# Substitutions in a minibinder against ribosomal protein uL23

The target is uL23, a protein of the bacterial large ribosomal subunit. Its site combines exposed strands, the end of a helix and neighbouring loops.

Target sequence: MTMTEFDPYAHVVRPVMTERSTGLKEKHNQYVFEVQLGSTKTDIKRAIEHIFKVHVSRVRTMRVGGKFRRFGRNTGYRPDWKKAFVTLKSGETIDLMEQSA

Starting minibinder, 78 residues: PPRIHLVGEVYYLFFEQPVPSRLMEKYRRELMRLGVRFWMARNKEGYLYVFVDVERLSERKRRQVRRALRRFIREVEQ

This is the structural model for those sequences.
């Protein structure tokens, strides 16, 4: 994959559904996604807009540290990941639902 | 371009046309029967997006998921 071609599907990993993220959706039209660590706010905005056919007004990100499971060995580093808080343009929504087994 | 993408440990599927509610519910039930964790998202125009967590699945189960997702694509596009 070259850096000259934008691949929107390479940035967004999955939706994040928590009690806090559900409240953000209802109060602020804000959706939370796990994204690739190297994705910039611009990359995420472009990806979400392309994938979901919506307009994004704001993107905020935070890096989430991987858990250290390495007492006794320094080989168990879990990768860091990035959480994206995506606010949609007023009047636009993504109807998101999660189902687990 | 492929309709089924692997991003990290998640299969991602999108459809290039709106999906009727009855098919969406059918696919939801089929994914539930496979016993996998998944998400479904729709935009206001009715386009459906499916994410399936395959992180802890065996290769056999992953093949079952891919087979189902490919069938969903064929059914929608027919």
């Amino acid at each position: 994959m070259t850096m000259t071609e934008f691949d929107p599907y390479a940035h967004v990993v999955r939706p994040v559904m928590t009690e806090r993220s559900t409240g953000l959706k209802e109060k602020h039209n804000q959706y939370v996604f796990e994204v690739q660590l190297g994705s910039t706010k611009t990359d995420i905005k472009r990806a979400i807009e392309h994938i979901f056919k919506v307009h994004v007004s704001r993107v905020r990100t935070m890096r989430v540290g991987g858990k250290f499971r390495r007492f006794g060995r320094n080989t168990g580093y879990r990768p860091d990941w990035k959480k994206a808080f995506v606010t949609l343009k007023s009047g636009e929504t993504i109807d998101l639902m999660e189902q687990s087994a | 371009p492929p309709r089924i993408h692997l991003v990290g440990e998640v299969y991602y599927l999108f459809f290039e046309q709106p999906v009727p509610s009855r098919l969406m519910e059918k696919y939801r039930r089929e994914l539930m029967r496979l016993g996998v964790r998944f998400w479904m998202a729709r935009n206001k125009e009715g386009y459906l997006y499916v994410f399936v967590d395959v992180e802890r699945l065996s290769e056999r189960k992953r093949r079952q998921v891919r087979r189902a997702l490919r069938r969903f694509i064929r059914e929608v596009e027919q």

All structures here are predicted, and every verdict on binding is computed from them, not measured. Each variant alters the parent sequence, the best binder so far, and replaces it only where stated.

## 1. M32L

Binder M32, in the first helix, rests against target Q99. What does leucine do here?

Result: The substitution is predicted to be tolerated. Leucine keeps the contact, so either hydrophobic side chain seems adequate.

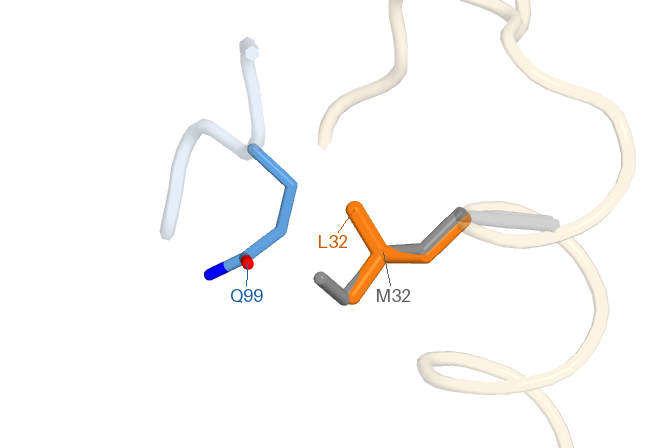
M32L beside target Q99, with the old side chain gray, the new one orange and target residues blue. Each close-up shows one of several predicted models, with close polar atoms joined by dashes; some don't hold up in repeat predictions, and the text doesn't count them.

## 2. G35D

Binder loop residue G35 only grazes target A101. Does adding a negative charge matter?

Result: Predicted binding hardly changes. Aspartate also just brushes A101, probably too peripherally to matter.

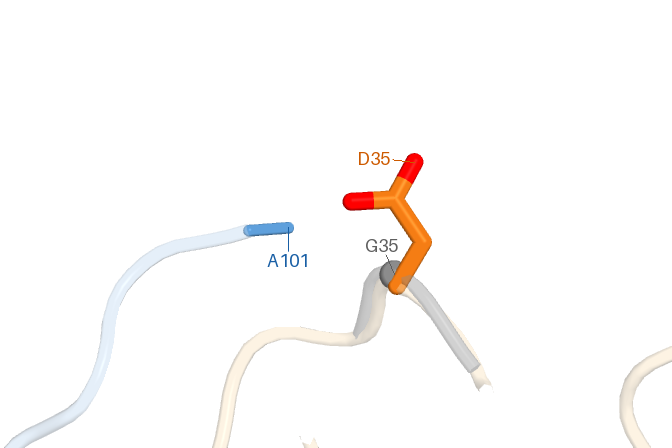
G35D with target A101.

## 3. F51N

In the binder's fourth strand, F51 lies against target R14, P15 and F52. How does asparagine compare?

Result: This variant is predicted to bind worse. It cannot be placed reliably on the target, plausibly because a small polar group cannot cover this largely nonpolar patch.

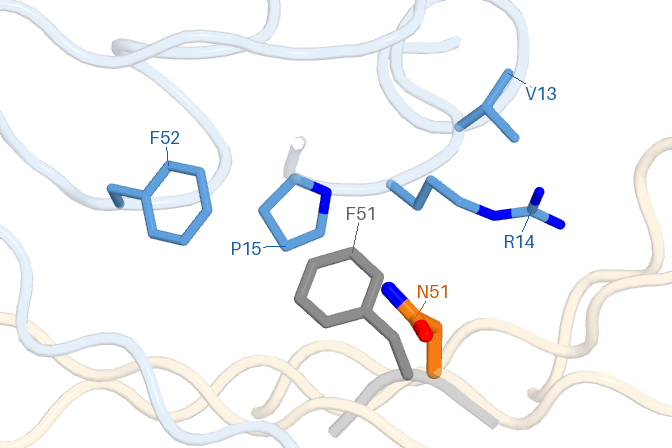
F51N with target V13, R14, P15 and F52.

## 4. F14I

F14, in the binder's second strand, touches target Y9. What follows from substituting isoleucine?

Result: The prediction puts variant and parent level. Isoleucine still meets the tyrosine, suggesting that this contact needs no second ring.

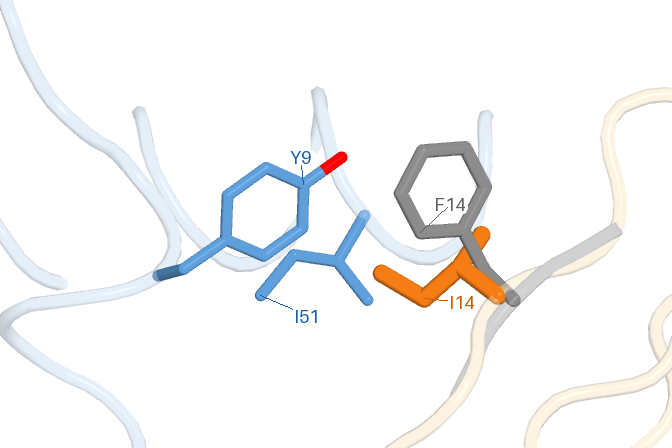
F14I with target Y9 and I51.

## 5. E9Y

Binder E9 occupies a loop and has no consistent target contact. How does tyrosine fare?

Result: It is predicted to bind more tightly, and E9Y joins the parent sequence. Tyrosine also lacks a steady partner. Elsewhere, binder W39 gains target M17, while binder M32 loses target Q99. These shifts do not clearly explain the gain.

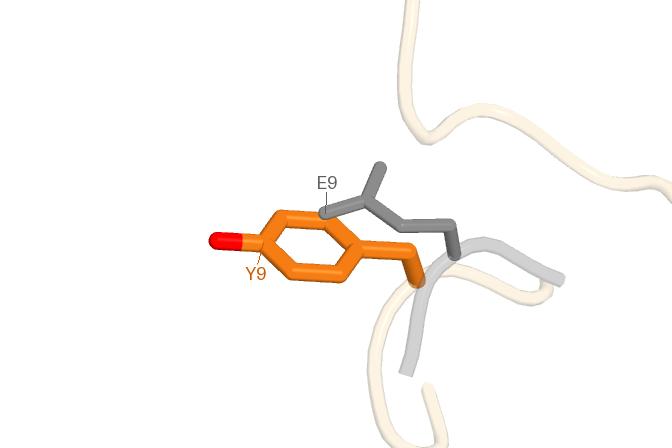
E9Y, with no target residue near enough to draw.

## 6. W39Q

W39, in the binder's third strand, covers target R14, P15 and M17. What happens with glutamine?

Result: The variant comes out behind in the prediction. Glutamine touches target E98 instead, binder M32 regains target Q99, and binder D53 forms a salt bridge with target R14. Apparently these cannot replace tryptophan's broad packing surface.

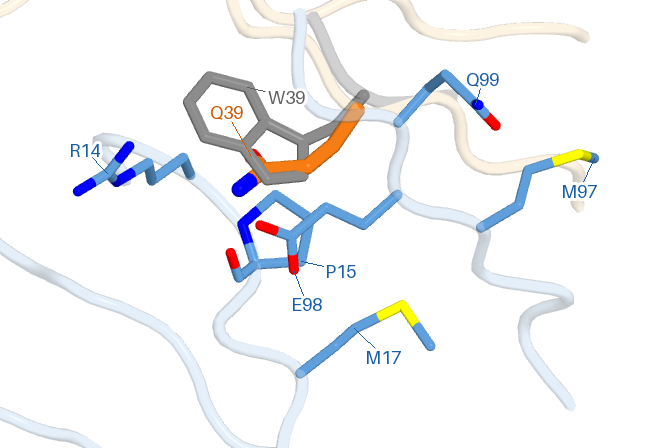
W39Q with target R14, P15, M17, M97, E98 and Q99.

## 7. R42Q

Further along that strand, binder R42 shares a backbone hydrogen bond with target D95. Does glutamine make a difference?

Result: It is predicted to bind more weakly, and no dependable bound arrangement emerges. Glutamine could make the same backbone bond, so that contact leaves the loss unexplained. Arginine's positive charge may help near the acidic D95.

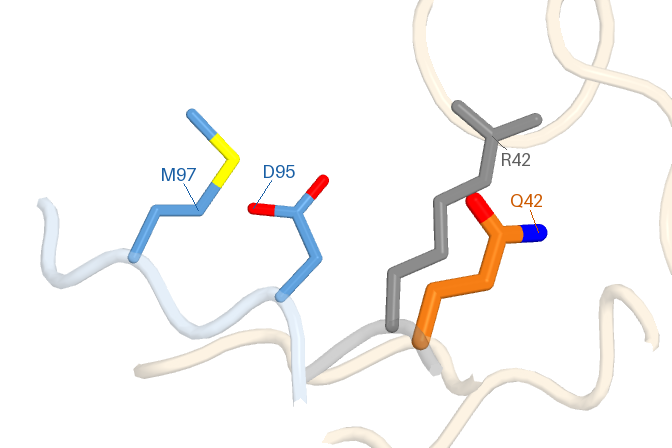
R42Q with target D95 and M97.

## 8. W39Y

The parent sequence has W39 against target R14, P15 and M17. How does another aromatic residue perform?

Result: Tyrosine is predicted to be damaging, leaving the binder's placement uncertain. Together with W39Q, this suggests a need for tryptophan's size and shape, beyond simply a ring.

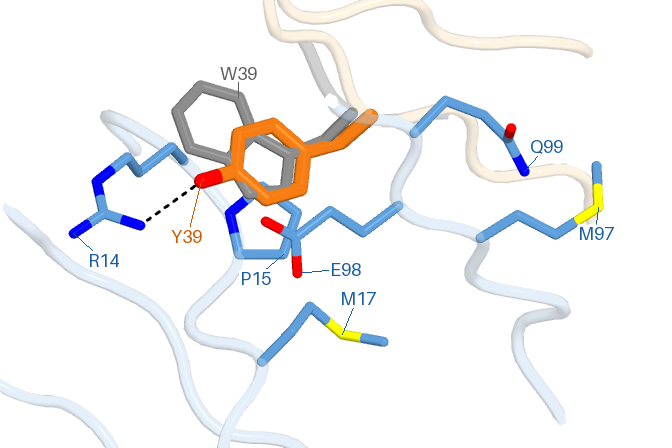
W39Y with target R14, P15, M17, M97, E98 and Q99.

## 9. Y12L

Binder Y12, in the second strand, leans on target Y9. What is the effect of leucine?

Result: Y12L comes out ahead in the prediction and is carried forward. Leucine retains the contact, and binder M32 again meets target Q99. A smaller nonpolar side chain may fit more comfortably here.

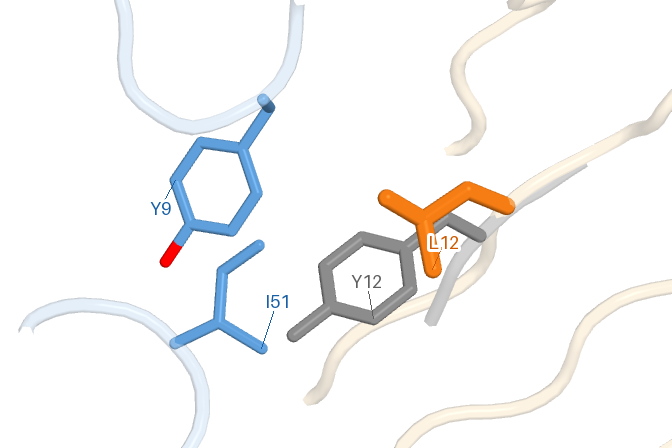
Y12L with target Y9 and I51.

## 10. F14P

Binder F14 still contacts target Y9. What does proline do at this strand position?

Result: F14P is predicted to be advantageous and enters the parent sequence. The partner is unchanged. Since isoleucine was neutral in an earlier parent, proline's compact shape or restricted backbone may matter more than removing the aromatic ring.

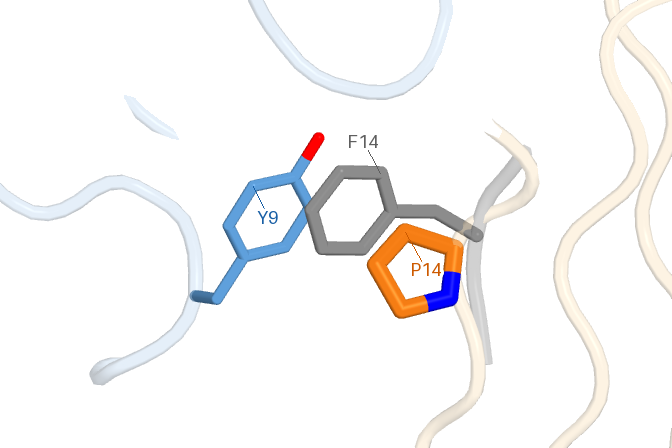
F14P with target Y9.

## 11. R56V

In this parent, binder loop residue R56 has no persistent target partner. How does valine affect things?

Result: Predicted binding stays about the same. Valine likewise finds no partner, suggesting a dispensable side chain. A new salt bridge between binder E55 and target R78 brings no evident benefit.

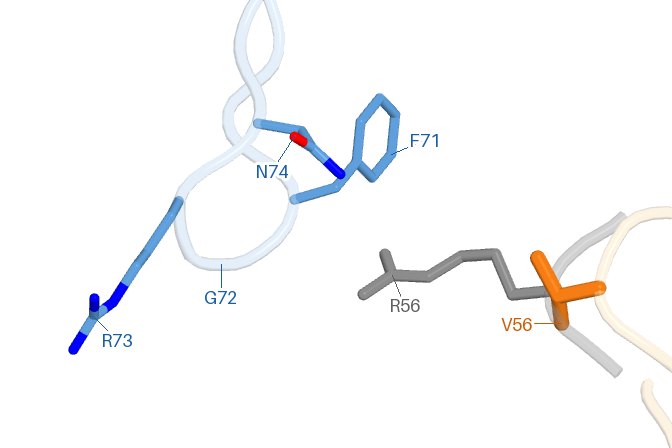
R56V with target F71, G72, R73 and N74.

## 12. V10A

Binder V10, in the second strand, sits against target V13. What if it shrinks to alanine?

Result: Alanine is predicted to be tolerated. It keeps that contact, while binder V7 reaches target V12 and binder Y9 reaches target R14, perhaps offsetting the lost bulk.

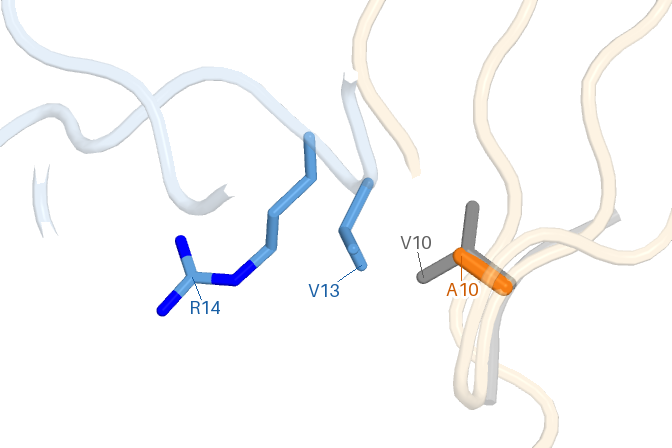
V10A with target V13 and R14.

## 13. F51L

Binder F51 now contacts target R14 and P15. How does leucine, also hydrophobic, compare?

Result: The variant is predicted to bind far more weakly. Leucine touches both partners, but binder V7 loses target V13. With asparagine also unfavourable, the likely requirement is phenylalanine's large, flat ring, which may also help seat neighbouring residues.

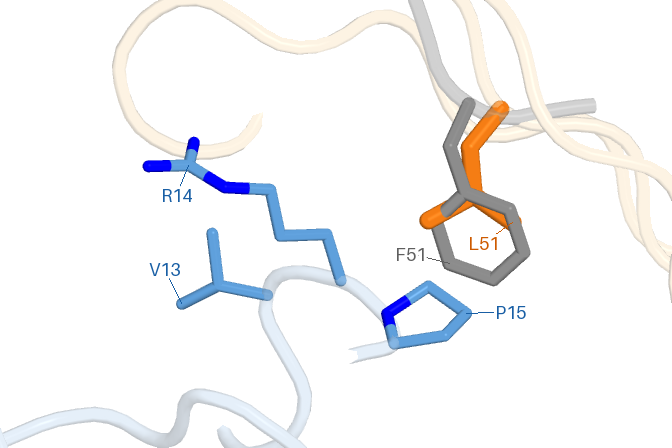
F51L with target V13, R14 and P15.

## 14. V7P

In the binder's first strand, V7 nestles against target V13 and Q36. What does proline bring?

Result: V7P falls behind in the prediction. Proline loses V13 and only skims Q36. It probably lacks valine's branched fit and may distort the strand.

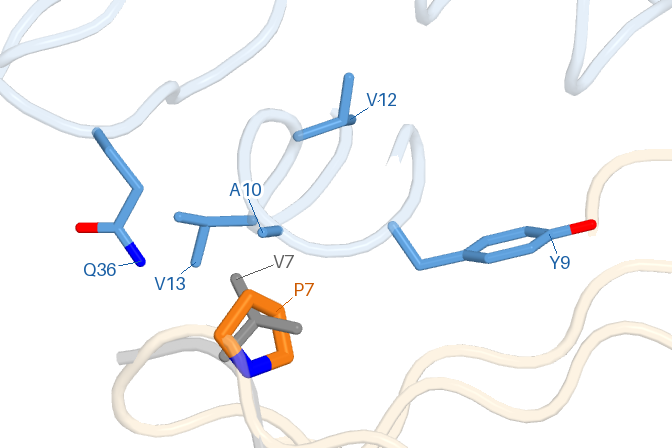
V7P with target Y9, A10, V12, V13 and Q36.

## 15. Y49A

Binder Y49, in the fourth strand, contacts target I51 and F52 and hydrogen-bonds to the I51 backbone. What happens with alanine?

Result: It is predicted to bind far better, and Y49A is kept. Alanine retains only the F52 contact. However, binder L12 now reaches target I51, binder N43 hydrogen-bonds to the backbone of target K53, and binder Y9 meets target R14. Removing the bulky ring may let the sheet settle more snugly, outweighing tyrosine's lost bond.

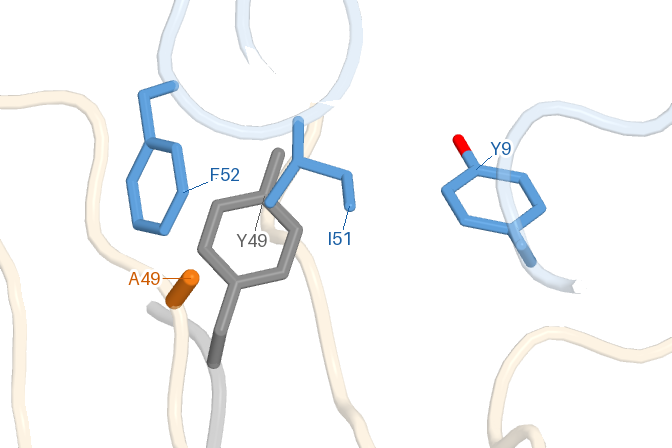
Y49A with target Y9, I51 and F52.

## 16. K44Y

From a binder loop, K44 hydrogen-bonds to the backbone of target G91. Does tyrosine shift the balance?

Result: The prediction is essentially unchanged. Tyrosine touches and hydrogen-bonds to target E92, and its backbone pairs with target T93. This looks like an even exchange of interactions.

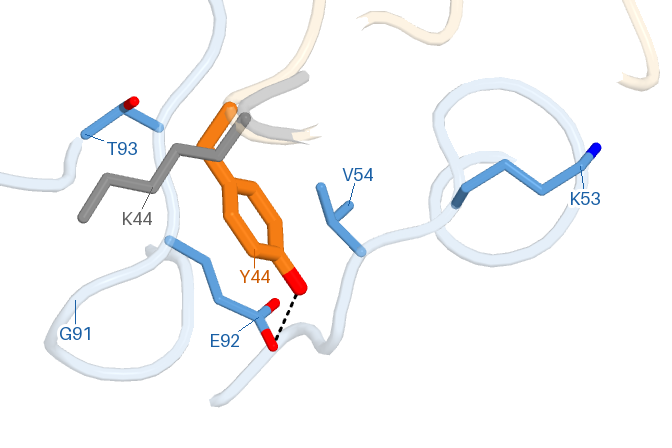
K44Y with target K53, V54, G91, E92 and T93.

## 17. R28P

R28, in the binder's first helix, lies against target M97. How is proline received?

Result: It comes out level in the prediction and preserves the contact. Binder W39 gains a hydrogen bond to target E98, and binder R56 no longer sits near the like-charged target R78. These changes might offset the strain proline usually causes in helices.

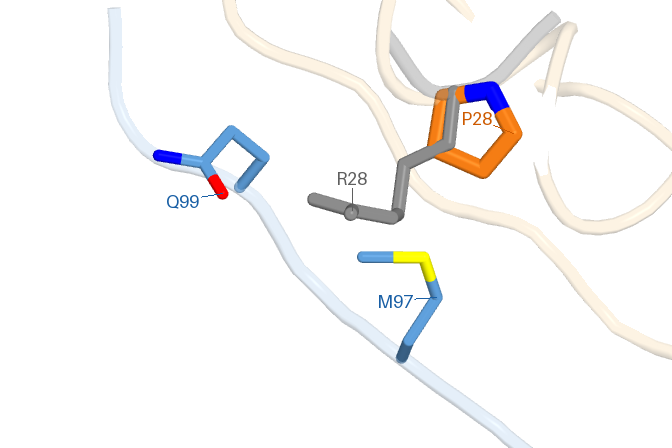
R28P with target M97 and Q99.

## What this target wants from a binder

The best design is E9Y+Y12L+F14P+Y49A, predicted to bind far more tightly than the start.

Final sequence: PPRIHLVGYVYLLPFEQPVPSRLMEKYRRELMRLGVRFWMARNKEGYLAVFVDVERLSERKRRQVRRALRRFIREVEQ

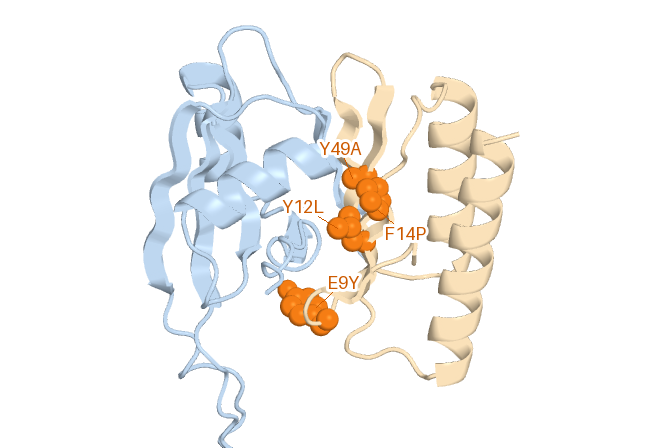
The final complex, with the target pale blue, the binder pale orange and side chains differing from the start as orange spheres.

The predictions favor a binder strand whose F38, M40 and R42 pair through their backbones with target Q99, M97 and D95. Beside it, they favor large aromatics, binder W39 and F51, over target R14 and P15. Valine at binder position 7 and tyrosine at 9 extend the interface across target V13, with the tyrosine ultimately hydrogen-bonding to target R14 and E34.

Facing target Y9, I51 and F52, smaller side chains are favored: binder P14, L12 and especially A49. Binder positions 10, 28, 32, 35, 44 and 56 each accept the one alternative tried.

The predictions argue against shrinking binder W39 or F51, replacing R42 with glutamine, putting proline at position 7, or keeping a bulky tyrosine at 49 for the sake of its hydrogen bond.